# Editing a minibinder against a DUF1508 protein

The target was a DUF1508 domain-containing protein from Alphaproteobacteria: MDPSHGKRRVLHSLESAERDRCVDIFMRPDGSFGFEAYRKDGEDGRGWYAIGGFEGVRYTSRLEAVAAARANVGWVDWDRHREELQNS

The starting design was a 91-residue minibinder: GPSPSDLYFKKRTNYTSKSGNVYTITARIYENGYVEAEVIGENGEALAKLIAEKIREKVKKYIDGVDPAEVRSDILDAIDEAIEELEAAQQ

Structure prediction before any mutation:
């Protein structure tokens, strides 16, 4: 595992309606922001694995990362989470 | 209270218990180990307190570099355990 991956701060973690996928919007130790989509690892596992390939893109603000996640991740009901996303 | 800049992991989940009760849950873990939860649903204040307590116990074992997947799973396990415990106590 990438050590910098474990030090990221997950500012929002939002689920699909089926709760088998989630999107994390996070801040890295260097202060940049990103997002990544995950799928739950099987019905018997505790793990989650990346499915989006988005986490390599760096944003300078949380709201830019949120906007990018919203544009790329269609299986989250983003309007339902409007208040959380506005208030960090 | 903790500052927003100390936030380590915030997770939101919409949860339906085995009894059919529906909850909207937000859990926040901070860098110093402080944990808070919000619960919209029946007994939300009591559940929020219990969820935060169970998360707090699980996060005591974290070290730098812990996989976010483990954090996510520990939050969800704490939620499962808290709801099962409280609903059973009200039988």
């Amino acid at each position: 595992m990438d050590p910098s991956h474990g030090k990221r701060r997950v500012l929002h973690s939002l689920e699909s309606a089926e709760r088998d996928r989630c999107v994390d919007i996070f801040m890295r130790p260097d202060g940049s922001f990103g997002f990544e989509a995950y799928r739950k690892d099987g019905e018997d596992g505790r793990g989650w694995y990346a499915i989006g390939g988005f986490e390599g893109v760096r944003y300078t603000s949380r709201l830019e990362a949120v906007a990018a996640a919203r544009a790329n991740v269609g299986w989250v009901d983003w309007d339902r989470h409007r208040e959380e996303l506005q208030n960090s | 209270g903790p500052s927003p800049s100390d936030l380590y992991f915030k997770k939101r989940t919409n949860y339906t218990s085995k009894s059919g009760n529906v909850y909207t849950i937000t859990a926040r873990i901070y860098e110093n180990g402080y944990v808070e939860a919000e619960v919209i649903g029946e007994n939300g204040e009591a559940l929020a307190k219990l969820i935060a307590e169970k998360i707090r116990e699980k996060v005591k074992k974290y070290i730098d570099g812990v996989d976010p997947a483990e954090v996510r799973s520990d939050i969800l396990d704490a939620i499962d355990e808290a709801i099962e415990e409280l609903e059973a106590a009200q039988q």

The binder's first strand paired with a target strand through backbone hydrogen bonds to Val10 and Ser13, while its basic side chains reached target Glu15 and Glu84. The binder's second helix met a patch formed by target Cys22, Asp24, Arg46 and Trp48. All structures and effects on binding here are a prediction model's presumably reasonable guesses, not measurements.

## The paired strand and the loop before it

The first edit was Phe9 to Leu, replacing a binder ring that rested against target Val10. The variant ranked far lower than the start and could not be placed reliably on the target. The smaller leucine may have supported the strand pairing less well.

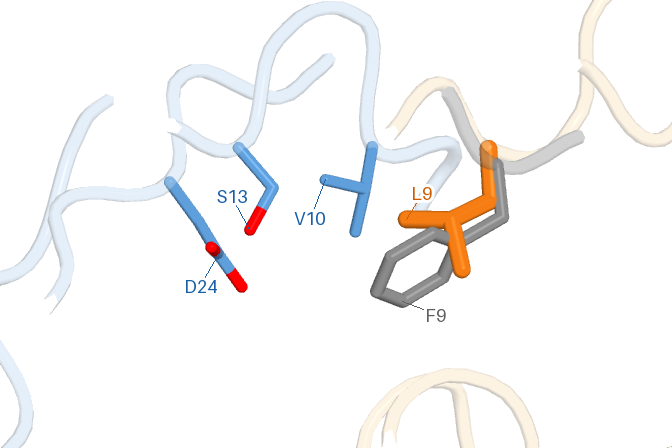
Phe9 to Leu, overlaid on the earlier pose, with the old side chain gray, the new one orange, and target Val10, Ser13 and Asp24 blue. In every panel, a dashed line is a polar contact in that particular model; only those that persist from model to model count as bonds in the text.

In the preceding loop, Ser5 to Asp came with Leu7 to Tyr. The serine's backbone had hydrogen-bonded to target Arg9, and the leucine had touched target Leu11. Computed binding went down sharply. No dependable pose emerged, and the two edits' effects could not be separated.

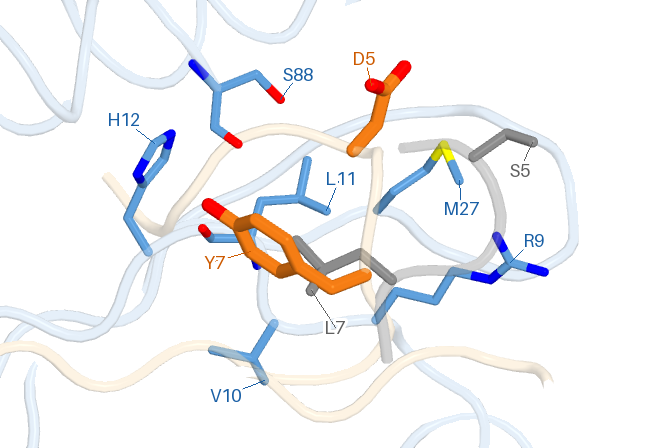
Ser5 to Asp and Leu7 to Tyr, overlaid on the earlier pose near target Arg9 and Leu11.

Lys11 to Leu changed a strand residue that hydrogen-bonded to target Ser13 and formed a salt bridge with Glu15. The variant ranked about level and was not kept. Leucine touched only Ser13, but binder Phe9 and Arg72 also gained contact with that serine, perhaps offsetting the lost bonds.

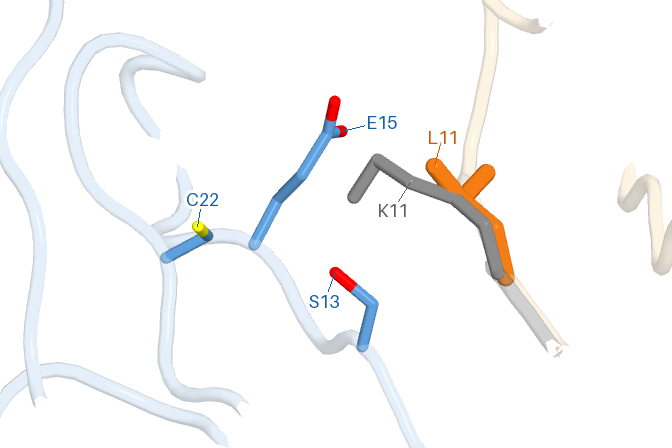
Lys11 to Leu beside target Ser13, Glu15 and Cys22.

## The second helix and the loops

Asp67 to Met altered a binder loop residue with no steady target contact. The edit was predicted to diminish binding. Methionine found no partner either, and contacts elsewhere were both gained and lost, leaving no clear explanation.

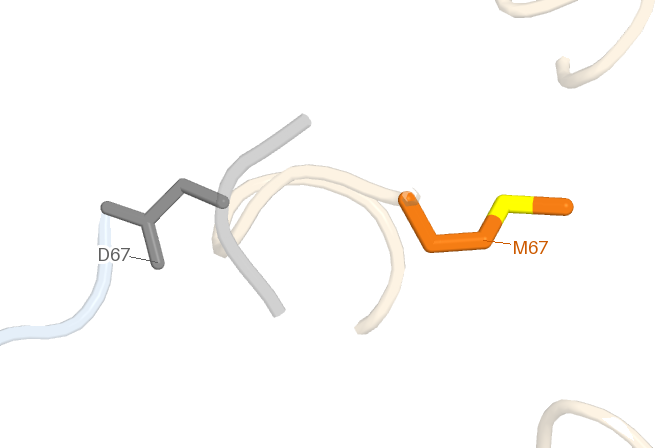
Asp67 to Met, with the old binder overlaid on the new pose and no target residue close enough to draw.

Ala69 to Asn enlarged a helix residue that only grazed target Trp48. This variant ranked higher and became the best design so far. Asparagine lay against target Tyr38 and Trp48 and hydrogen-bonded to the Trp48 backbone. Its amide probably supplied both the reach and the polar group that alanine lacked.

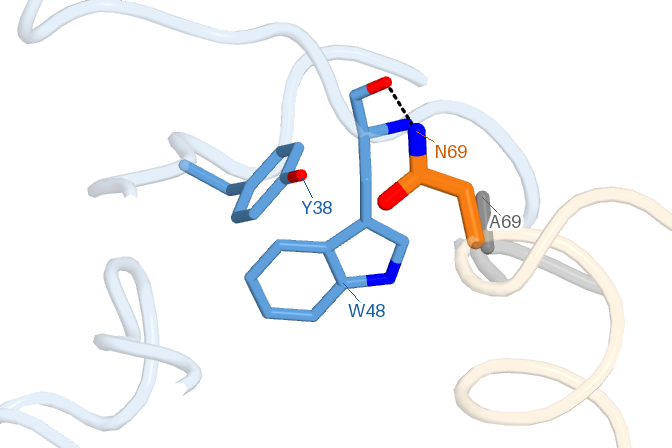
Ala69 to Asn beside target Tyr38 and Trp48.

With Asn69 carried forward, Glu31 to Pro was combined with Arg72 to Asn. The loop glutamate had brushed target Arg9; the helix arginine had touched target Cys22, Tyr38 and Trp48 and paired with Asp24. The edits were predicted to destabilize the complex greatly, and the pose became uncertain. Losing the arginine's reach and charge was a plausible cause, though proline could also have distorted the loop.

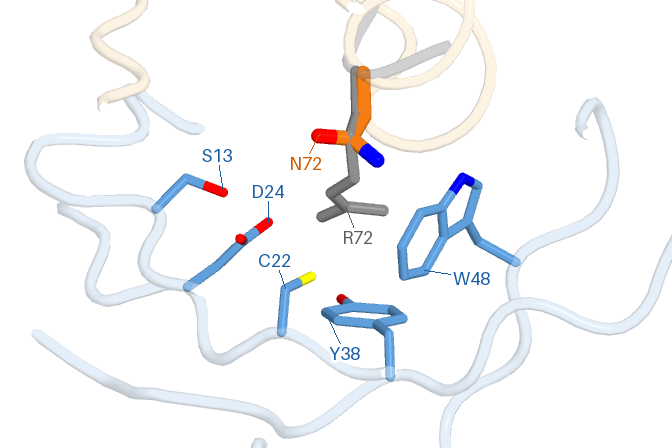
Arg72 to Asn, overlaid on the earlier pose near target Cys22, Asp24, Tyr38 and Trp48.

Pro68 to Gln replaced the residue at the start of the helix, then touching target His5. The variant was far inferior by the score, with no trustworthy placement. Proline's rigid ring may have helped set the helix in position.

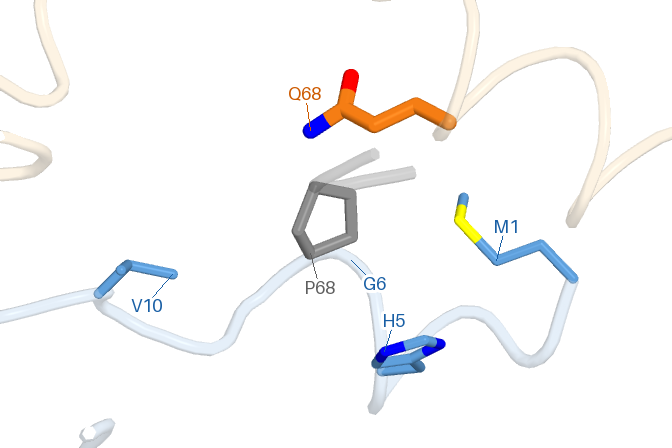
Pro68 to Gln, overlaid on the earlier pose near target His5, Gly6 and Val10.

## The strand's side chains

Lys11 to Leu was tried again, now alongside Asn69, removing a lysine that touched target Ser13 and paired with Glu15. Computed binding hardly moved, and lysine stayed. Leucine again kept only the Ser13 contact, suggesting that this salt bridge added little net benefit.

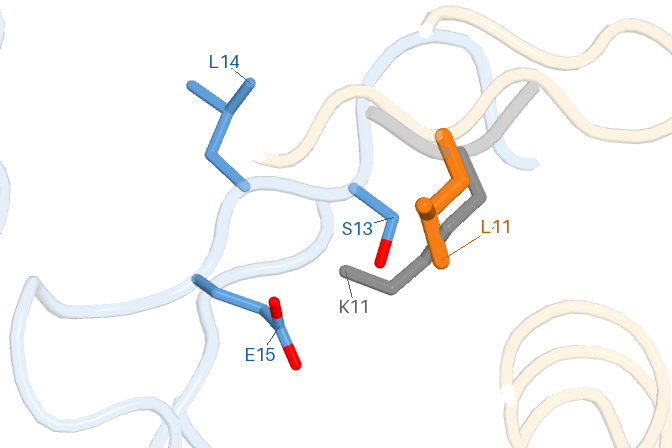
Lys11 to Leu beside target Ser13, Leu14 and Glu15.

Lys10 to Met removed the charge from a side chain that lay along target Leu11 and formed a salt bridge with Glu84. The variant ranked much lower. Methionine preserved the backbone pairing and still touched Glu84, but lost the salt bridge and the Leu11 contact. Lysine probably suited this spot by offering both a hydrocarbon stem and a charged tip.

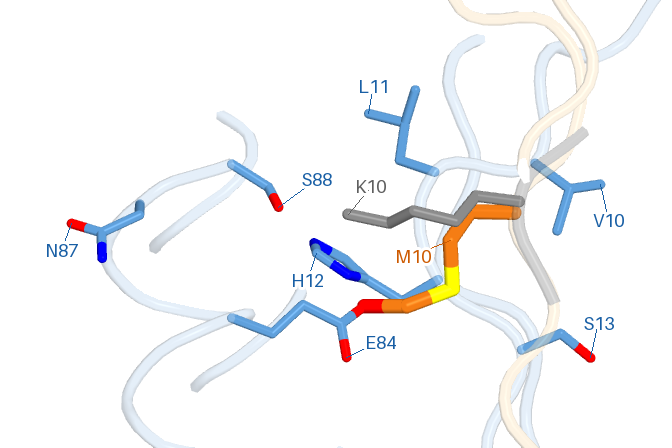
Lys10 to Met beside target Leu11 and Glu84.

Lys10 to Ile changed the same lysine, together with Val66 to Phe at a loop position that skimmed target Gly6. Computed binding went far down, and no reliable pose was found. Isoleucine could not form the Glu84 salt bridge, but the bulky phenylalanine may also have contributed.

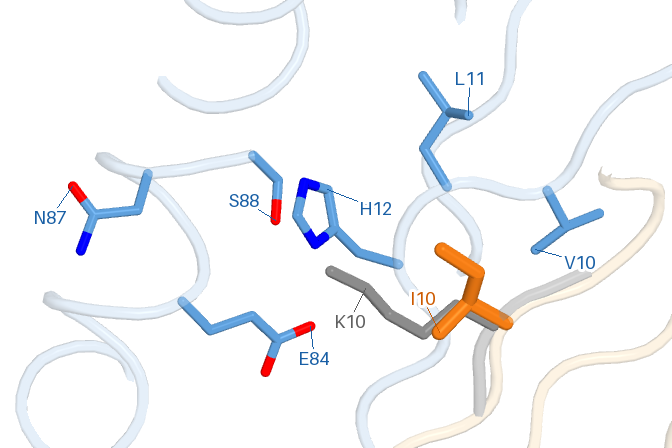
Lys10 to Ile near target Val10, Leu11 and Glu84.

Arg12 to Ala trimmed a side chain that touched target His81 and paired with Glu84. This was predicted to diminish binding greatly. Alanine kept the backbone bond to target Ser13 and touched Glu84, but offered no polar group. Lost bulk and polarity together may explain the drop, since the salt bridge had also vanished in the second Lys11 variant without apparent cost.

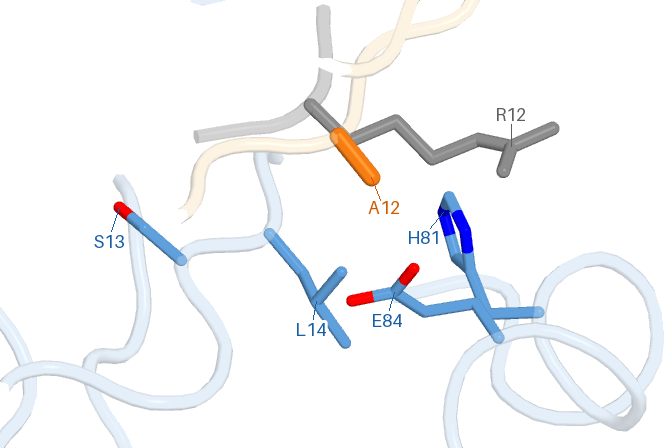
Arg12 to Ala beside target Ser13, His81 and Glu84.

Lys10 to His put a ring in place of the lysine spanning target Leu11 and Glu84. The variant was inferior by the score. Histidine touched both and hydrogen-bonded to the Leu11 backbone, but neither it nor binder Arg12 formed a salt bridge with Glu84. Shorter and mostly neutral, it seemed only a partial substitute.

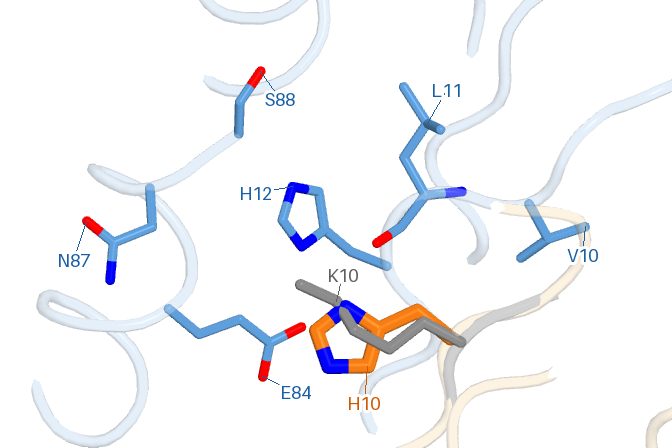
Lys10 to His beside target Leu11, His12 and Glu84.

Phe9 to Tyr was paired with Asn14 to Trp. The phenylalanine had leaned on target Val10, while the asparagine lay just within reach of target Glu15, Arg19 and Arg80. The variant ranked far lower and had no convincing pose. Either larger side chain might have crowded the interface.

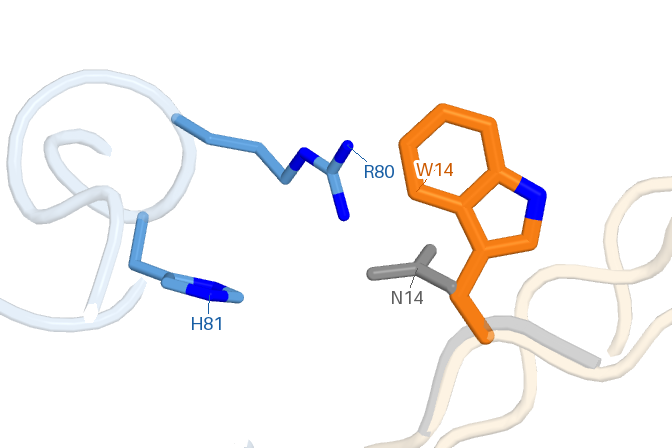
Asn14 to Trp, overlaid on the earlier pose near target Arg80 and His81.

Arg12 to Thr came with Thr13 to Leu. The arginine's side chain had met target His81 and Glu84, and Thr13 had hydrogen-bonded to target Glu15 and Arg19. The pair was predicted to boost binding, and both edits joined the best design so far. Thr12 kept the backbone pairing and hydrogen-bonded to Glu84, while Leu13 lay against Glu15 and Arg19, probably along their hydrocarbon stems. Binder Asn14 and Tyr15 also reached target Arg80 and Arg19, respectively. A polar contact combined with broader packing may have helped, though neither edit could be credited alone.

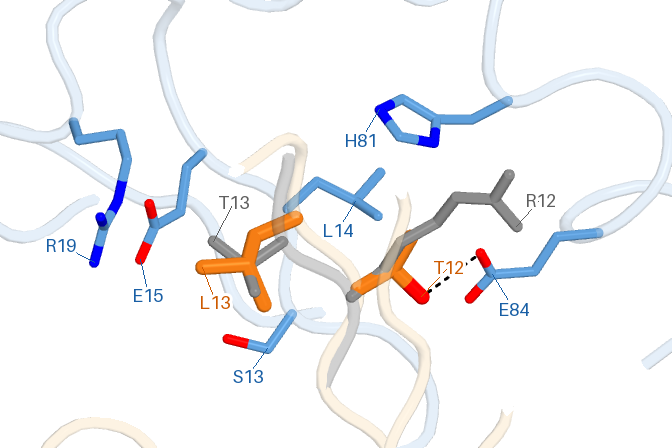
Arg12 to Thr and Thr13 to Leu beside target Glu15, Arg19 and Glu84.

## The target's N-terminal stretch and the flanking contacts

Glu31 to Asp shortened a binder loop residue in faint contact with target Arg9. The ranking was essentially unchanged, so glutamate remained. Aspartate formed salt bridges with target Lys7 and Arg9, but competition from water may have left them worth little.

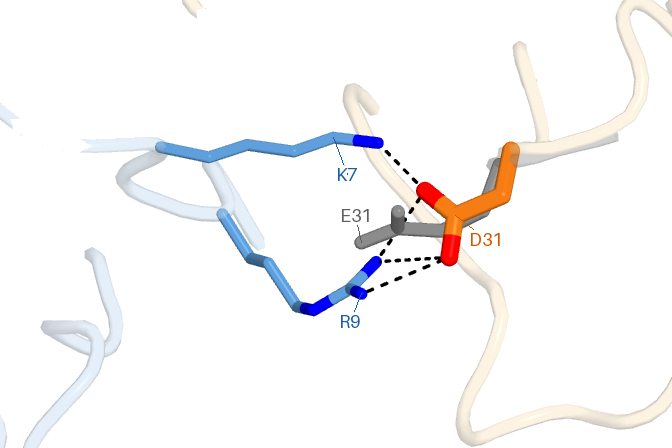
Glu31 to Asp beside target Lys7 and Arg9.

Thr12 to Arg and Asn69 to Ala restored two starting residues. The threonine had bonded to target Glu84, and the asparagine had engaged target Tyr38 and Trp48. Computed binding went down steeply. Arginine hydrogen-bonded to target His81 and touched Glu84 without a salt bridge, while alanine scarcely reached Trp48. The loss agreed with the earlier benefit of Asn69, although position 12 may have shared in it.

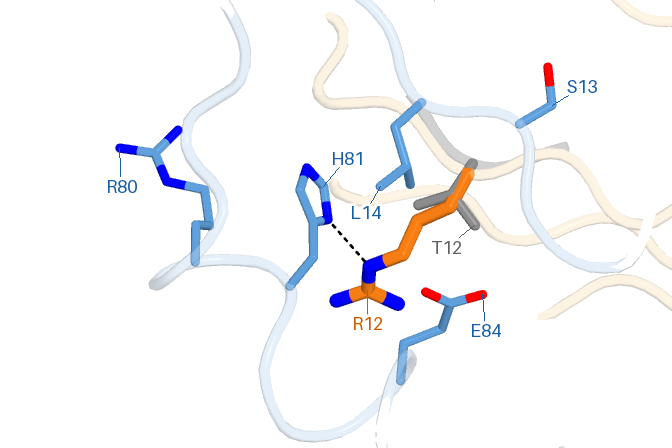
Thr12 to Arg beside target Ser13, His81 and Glu84.

Val66 to Ala shrank the loop residue that skimmed target Gly6. The edit was predicted to stabilize the complex and was carried forward. Ala66 made a backbone-to-backbone hydrogen bond with Gly6, so removing valine's branches probably let the two loops approach more closely.

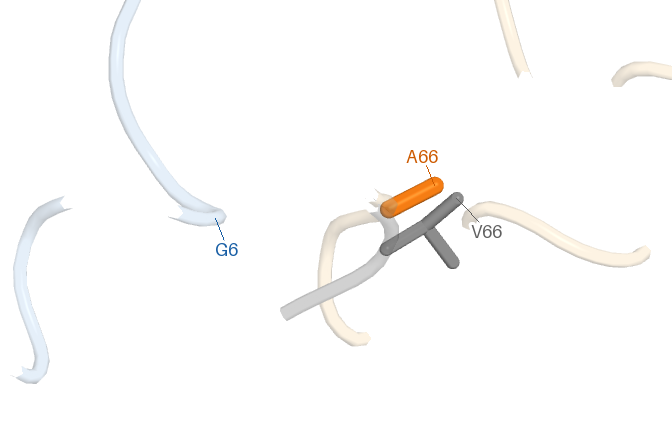
Val66 to Ala beside target Gly6.

Lys11 to Leu was then combined with Pro68 to Phe. The lysine had bonded to target Ser13 and Glu15, and the proline now rested against target Arg8. The variant ranked far below the best design so far. Leucine only brushed Ser13; phenylalanine touched target Arg8 and Tyr38, while binder Asn69 lost its Tyr38 contact. Since Lys11 to Leu had been neutral alone, replacing the proline was the likelier cause.

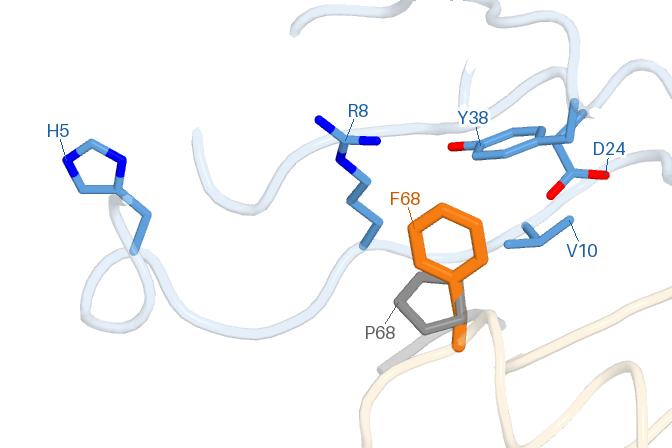
Pro68 to Phe beside target Arg8, Asp24 and Tyr38.

## The whole interface

The overall best design carried Arg12 to Thr, Thr13 to Leu, Val66 to Ala and Ala69 to Asn, and ranked far higher than the start: GPSPSDLYFKKTLNYTSKSGNVYTITARIYENGYVEAEVIGENGEALAKLIAEKIREKVKKYIDGADPNEVRSDILDAIDEAIEELEAAQQ

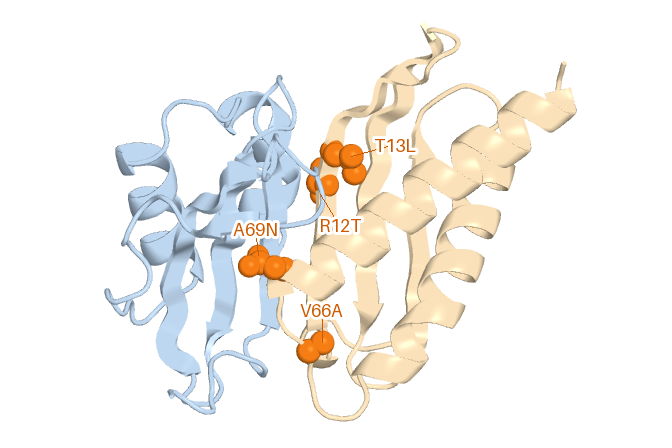
The final complex, with the target pale blue, the binder pale orange and the side chains that differ from the start as orange spheres.

The predictions favored a binder strand paired with target Val10 and Ser13. Along it, they preferred phenylalanine at position 9 and a long, positive lysine at 10, spanning target Leu11 and Glu84. A small polar threonine at 12 and a hydrophobic leucine at 13 were favored as a pair, while position 11 accepted lysine or leucine.

Around the second helix, they favored a small residue at binder position 66 beside target Gly6, proline at 68, and an amide at 69 reaching the backbone of target Trp48. Arginine at 72, opposite target Asp24, appeared worth keeping, though it was never edited alone.

The predictions argued against removing the charge at binder position 10, cutting 12 down to alanine, putting methionine at 67 or replacing Pro68. Extra salt bridges from position 31 brought no predicted gain, so the value of a charge pair seemed to depend on where it sat.